# Mutating a minibinder against the Yersinia pestis arginine repressor

The target is the arginine repressor of Yersinia pestis.

Target sequence: MRNPAKQEDLIKAFKALLKEEKFSSQGEIVLALQEEGFENINQSKVSRMLTKFGAVRTRNAKMEMVYCLPAELGVPTTSSPLKNLVLDVDYNDSVVVINTSPGAAQLIARLLDSLGKAEGILGSIAGDDTIFTTPARGFTVKQLHEAILRLFEQEL

Starting binder: GNASSAAARALGKEGILDYLRREIVIPFDEIFKKVLKDFGLEEEEDLNEEEQREYIDFMSEMFDEYLELKRQGYSFDEIYEKVREKAKEYLQ

A model of the two together, with the target as the first chain:
Amino acid sequence: MRNPAKQEDLIKAFKALLKEEKFSSQGEIVLALQEEGFENINQSKVSRMLTKFGAVRTRNAKMEMVYCLPAELGVPTTSSPLKNLVLDVDYNDSVVVINTSPGAAQLIARLLDSLGKAEGILGSIAGDDTIFTTPARGFTVKQLHEAILRLFEQEL
Amino acid sequence: GNASSAAARALGKEGILDYLRREIVIPFDEIFKKVLKDFGLEEEEDLNEEEQREYIDFMSEMFDEYLELKRQGYSFDEIYEKVREKAKEYLQ
């Protein structure tokens, strides 16, 4: 069993396991990765990897519900419901302005507030389709803008 | 914590927003898409404004449920099952 050396090796092993289409639980995936030498892996990390790579549950040839990568199904990755609500993210010297689909600003602001008081966000105001948000002391508006783009997987 | 937890705390807000994307945005998107499929509500083209607001209201209810269950420490699969149950109640 190889010892893990890099995050890249873990990702490769994880994707290979999901291509086998035989793991119906996250615990089975944890055990399989540990057998390959990734002894520090736990269920929380596997859960995050399943999410990060968009893994889905599907029925395998034995009619078992198993984890699979979308590319293995031949199904195109669908659009992101939350990302689709964010139409534009811009900024000036003082604020980041997020434009959303009509009616979506409160939902997106709730997402931003889900960590409680984030240290990087001093405050936010949301209307129907617009959010104004401003950085806390110690952060620039440009840093907040870039973080919000990353949050919604938009190009920098 | 371990090295990745220490690195996240040392990096401050950028690490927190990466957590939001990884633990909230991406998984909620996947759960919500699957719930839509489960109830035959795949996205339709050309929603009028009222239909779009109803869709957003439904998503908001499911998102609030997701956030609460995540706060309680449920796993991804457990959250999916519970959000699906909430969606069934909402859609009655």

All structures and binding effects here are computed predictions, and none has been measured.

## D29E+I56K

Binder D29, in helix 2, touches target S80, P81 and L82, hydrogen bonding to S80 and the L82 backbone. Binder I56, in helix 3, rests against target L85, G103 and A104. How does D29E+I56K look for binding?

Result: Poor; predicted binding deteriorates sharply. The variant cannot be placed reliably on the target. Burying lysine's charge in a nonpolar patch is a plausible cause, though this pair cannot separate the mutations. The starting design remains the incumbent, the best so far and the base for the next variant.

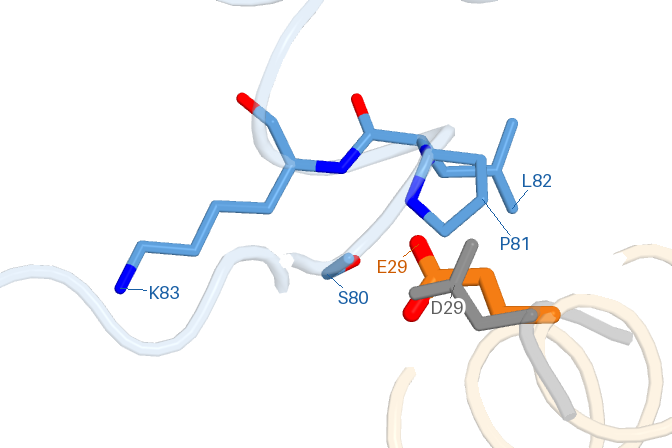
D29E, overlaid on the earlier pose near target S80, P81, L82 and K83, with the old side chain gray, the new orange and target residues blue. Throughout, dashed lines are the polar contacts of just the one model drawn; the description keeps to bonds found in a majority of the models.

## F28W

Binder F28, in helix 2, contacts target L82. Does F28W retain, exceed or fall short of the incumbent's binding?

Result: It is predicted to retain it, and is not adopted. Tryptophan still meets L82, while the pose shifts and binder D29 loses its hold on that residue. The larger ring seems to offer no net advantage.

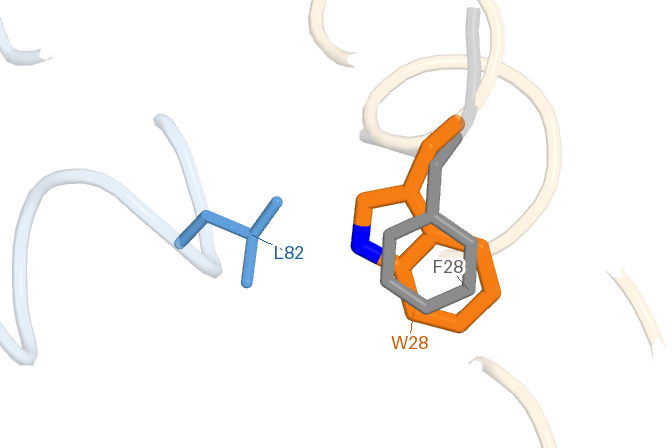
F28W beside target L82.

## P27I+F63Y

Binder P27, in helix 2, has no lasting target contact, while F63, in helix 3, lies against target L82, L107, R110 and L111. Does P27I+F63Y make the binder stickier?

Result: No, it is predicted to be less sticky, so the incumbent stays. In a shifted pose, Y63 keeps only target L107 and L111. Its hydroxyl may suit this leucine-rich surface poorly, but replacing proline could also reshape helix 2.

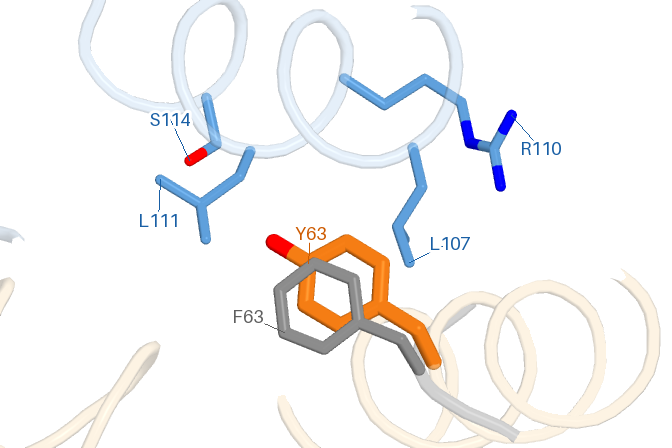
F63Y among target L107, R110, L111 and S114.

## E30K

Binder E30, in helix 2, makes no consistent contact with the target. Is E30K likely to reinforce the interaction?

Result: No, it is expected to leave it as is, and the incumbent stays. Lysine finds no partner either, probably explaining why the charge reversal matters little.

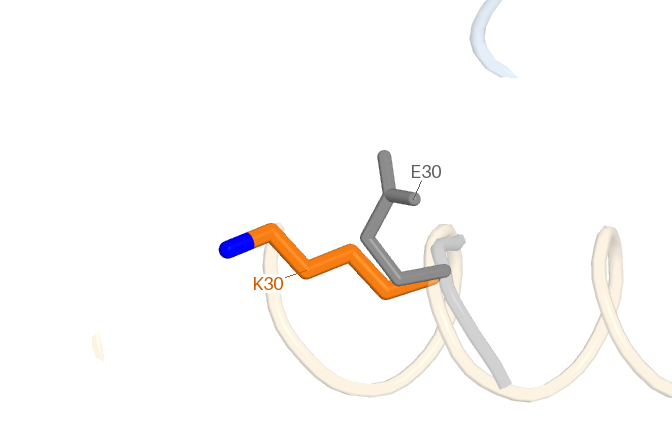
E30K, with no target residue near enough to draw.

## D29E+L67A

Binder D29 hydrogen bonds to target S80 and the L82 backbone, while binder L67, in helix 3, has no regular partner. Up, down or flat: binding after D29E+L67A?

Result: Flat, in the prediction, so neither mutation is kept. The pose shifts, and E29 preserves the hydrogen bonds, although it nears the like charge of target E153. Since glutamate is tolerated here, I56K becomes the likelier cause of the earlier loss.

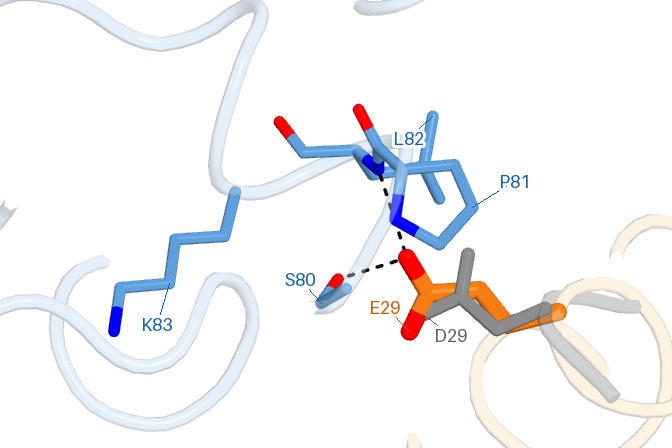
D29E beside target S80, P81, L82 and K83.

## K33L+E68R

Binder K33, in helix 2, touches target P81, while binder E68, in helix 3, has no lasting contact. Would you call K33L+E68R a gain or a loss for binding?

Result: Seemingly a gain in predicted binding, and this variant becomes the incumbent. L33 still touches target P81, R68 remains unengaged, and a shift brings binder L20 against target L111. Leucine may suit the nonpolar proline ring better than lysine does, but neither mutation is tested alone.

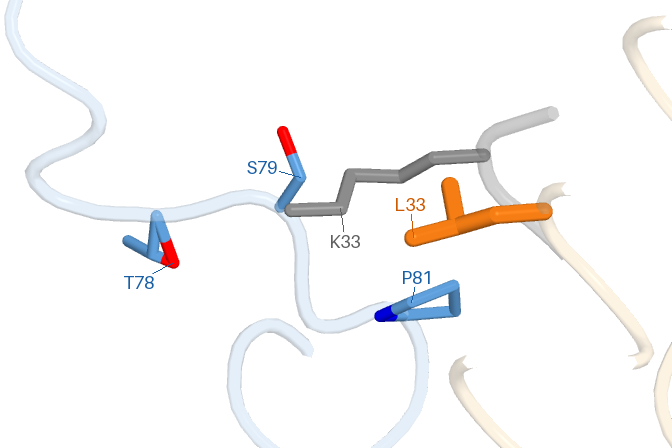
K33L near target T78, S79 and P81.

## I56L+S60V

In binder helix 3, I56 contacts target L85, G103 and A104, and S60 grazes target L107 and R110. How does I56L+S60V look for binding?

Result: Poor; modelled binding deteriorates greatly, and the incumbent stands. L56 keeps the same partners and V60 presses on target L107, but the pose shifts, parting binder L20 from target L111 and binder R53 from target P102. Either altered branching at 56 or extra bulk at 60 could disturb the fit.

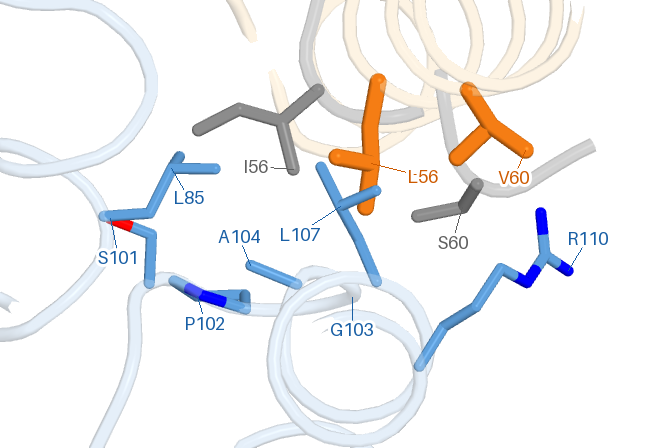
I56L+S60V with target L85, G103, A104, L107, R110 and their neighbours.

## S60E+D64W

Binder S60 brushes target L107 and R110, and binder D64, a helical turn away, forms a salt bridge with R110. Does S60E+D64W retain, exceed or fall short of the incumbent's binding?

Result: It is predicted to fall short and is dropped. E60 contacts target L107, and W64 lies against R110 without pairing its charge. The lost salt bridge, or a carboxylate beside leucine, could be responsible.

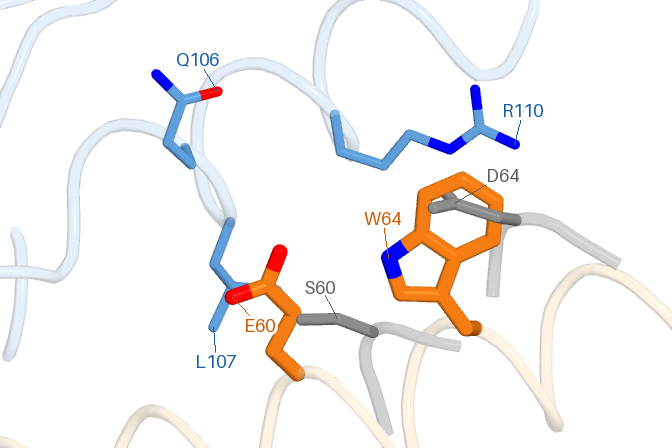
S60E+D64W near target Q106, L107 and R110.

## F32R

Binder F32, in helix 2, sits against target P81. Does F32R make the binder stickier?

Result: No, far less sticky in the prediction, so F32 stays. No dependable bound arrangement emerges. Aromatic rings stack well on proline, and a flexible, charged arginine probably cannot replace that surface. It might also unsettle the binder's fold.

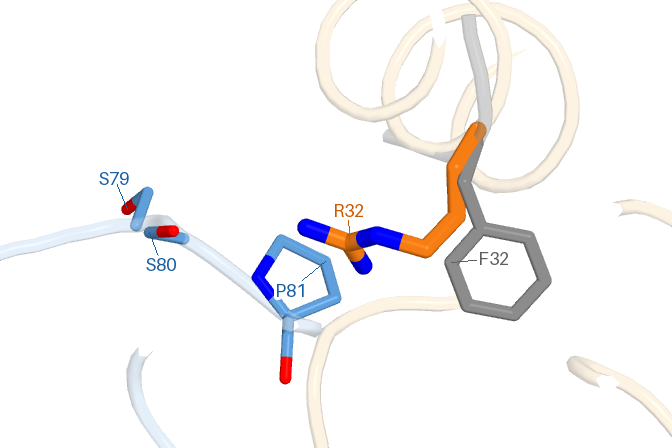
F32R, overlaid on the earlier pose near target S79, S80 and P81.

## I16L

Binder I16, in the loop before helix 2, touches target F139, L144 and A147. Is I16L likely to reinforce the interaction?

Result: Yes, reinforcement is predicted, and I16L joins the incumbent. Leucine keeps those partners and adds target G120, Q143 and a backbone hydrogen bond with R150. Elsewhere, binder Q52 and R71 gain hydrogen bonds to target S101 and S114, respectively. Moving the side chain's branch outward seems to seat the loop better.

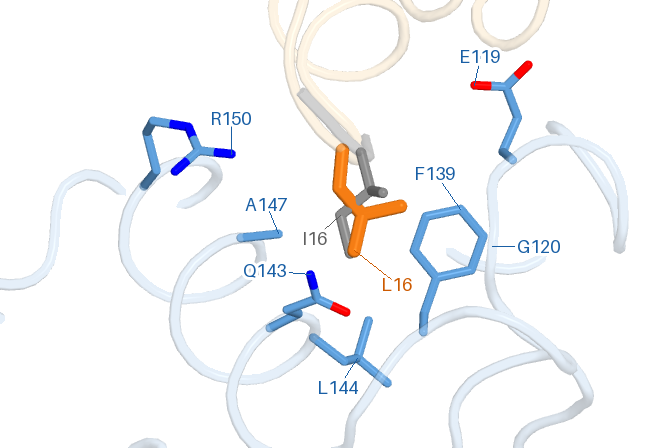
I16L among target G120, F139, Q143, L144, A147 and R150.

## V25A

Binder V25, in helix 2, contacts target L111 and L151. Up, down or flat: binding after V25A?

Result: Up, as computed, and V25A is carried forward. Alanine touches only L111, but binder I24 now reaches that residue too, and binder F63 meets target R110. A smaller side chain may let its neighbours settle closer.

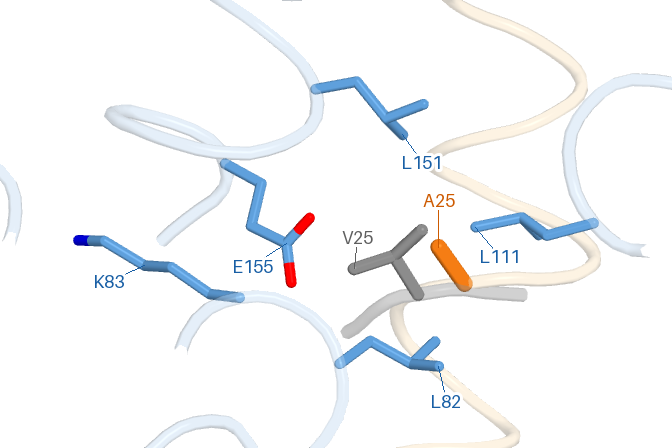
V25A near target L82, K83, L111, L151 and E155.

## R71S

Binder R71, in helix 3, hydrogen bonds to the backbone of target S114. Is R71S a gain or a loss for binding, in your view?

Result: Seemingly neither; the prediction is a wash, and R71 stays. Serine has no lasting contact, and binder L20 loses target L112. The hydrogen bond apparently contributes little, perhaps because water can replace it.

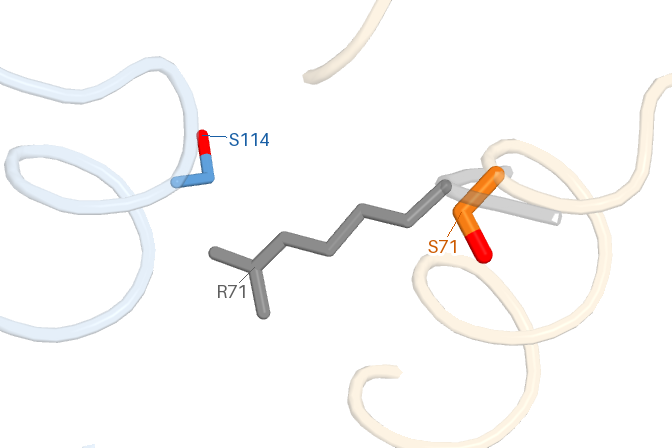
R71S beside target S114.

## I24L+Q52T

Binder I24, in helix 2, rests on target L111, while binder Q52, in helix 3, now only skims target L85 and S101. How does I24L+Q52T look for binding?

Result: Poor; predicted binding deteriorates steeply, and the incumbent holds. L24 leaves L111 and merely grazes target S114, while T52 disengages. Binder L16 also loses target G120, L144 and its bond with R150. A poorer fit at 24 may spread to the loop, though Q52T could share the blame.

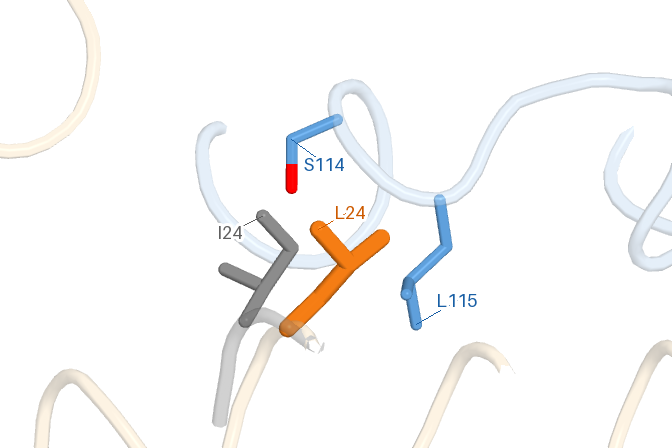
I24L near target S114 and L115.

## M59F

Binder M59, in helix 3, nestles against target P81, L85 and L107. Does M59F retain, exceed or fall short of the incumbent's binding?

Result: It is predicted to fall far short, so M59 stays. Phenylalanine keeps those partners and adds target L82, but binder F28 loses L82 and binder A25 loses target L111. The rigid ring probably crowds a space that flexible methionine fits, at the expense of helix 2.

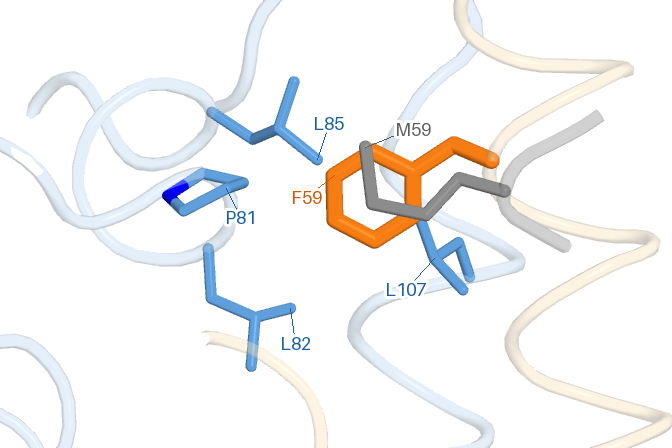
M59F among target P81, L82, L85 and L107.

## R21Y

Binder R21, in helix 2, lies along target L151 and E155. Does R21Y make the binder stickier?

Result: No, less sticky as modelled, and R21 remains. Tyrosine keeps L151 and hydrogen bonds to target E153 but leaves E155, while binder A25 loses target L111. A positive charge may suit this acidic stretch better.

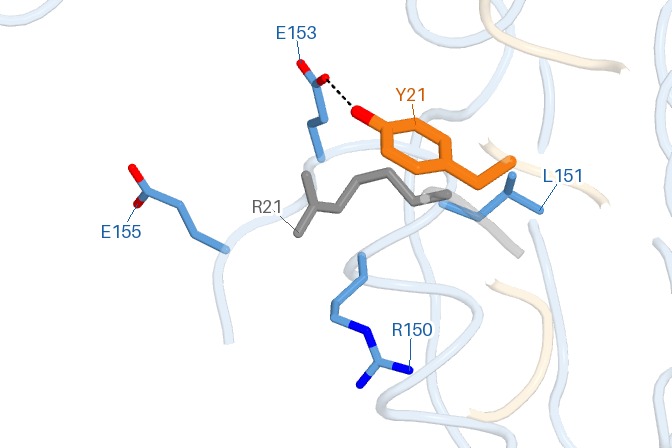
R21Y near target R150, L151, E153 and E155.

## Q52N

Binder Q52 makes only glancing contact with target L85 and S101. Is Q52N likely to reinforce the interaction?

Result: No, it is expected to leave it as is, and is not adopted. N52 brushes target R48 and S101, and binder D46 gains a salt bridge to target K45 without evident benefit. This tolerance points toward I24L in the earlier pair, although threonine is not tested alone.

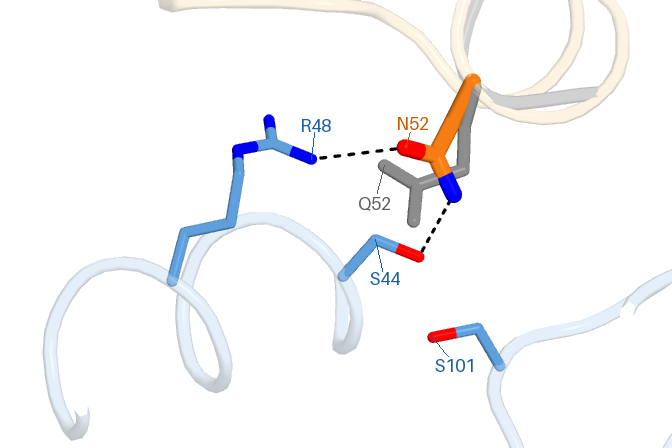
Q52N near target S44, R48 and S101.

## L17V

Binder L17, in the loop, touches target E119, I121, A147 and I148. Up, down or flat: binding after L17V?

Result: Far down, by prediction, so L17 stays. The pose shifts, valine meets target R150 and L151 instead, and binder L16 loses target G120, F139 and L144. Valine is probably too short to fill leucine's place, which unseats the loop.

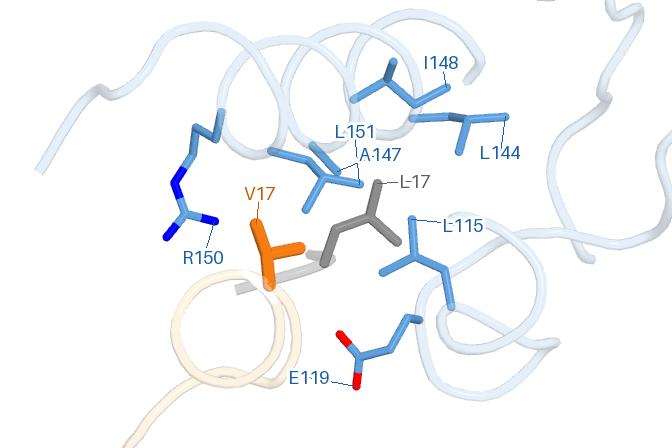
L17V among target E119, L144, A147, I148, R150 and L151.

## What the target wants

The best design carries I16L+V25A+K33L+E68R and is predicted to bind far better than the start.

Final binder: GNASSAAARALGKEGLLDYLRREIAIPFDEIFLKVLKDFGLEEEEDLNEEEQREYIDFMSEMFDEYLRLKRQGYSFDEIYEKVREKAKEYLQ

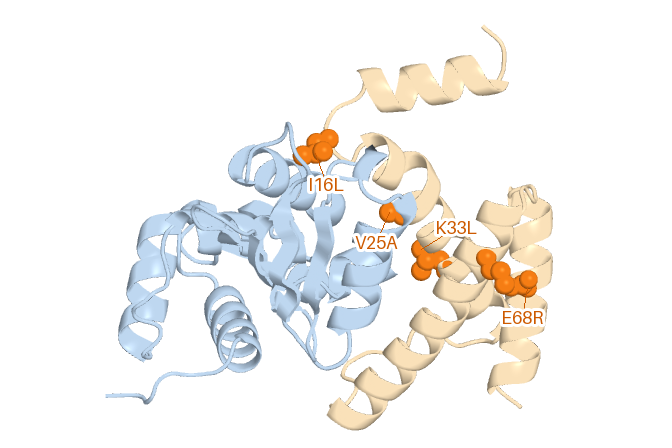
The final complex, with the target pale blue, the binder pale orange and the mutated side chains as orange spheres.

The predictions favor a closely fitted, largely nonpolar interface. In the binder's loop, they favor leucines at 16 and 17, against the target surface around F139, A147 and I148. Facing target L111, they favor a small alanine at 25 and probably isoleucine at 24. Around target S80, P81 and L82, they favor phenylalanine at 32, flexible methionine at 59 and possibly leucine at 33, while accepting either acid at 29 and either tested aromatic at 28. Arginine is preferred to tyrosine at 21.

Paired mutations suggest, less firmly, keeping binder I56, S60, F63 and the D64 salt bridge to target R110. Binder positions 30, 52 and 71 tolerate the single mutations tried. The predictions argue against positive charge at 32 and probably 56, a bulky ring at 59, and a shorter side chain at 17.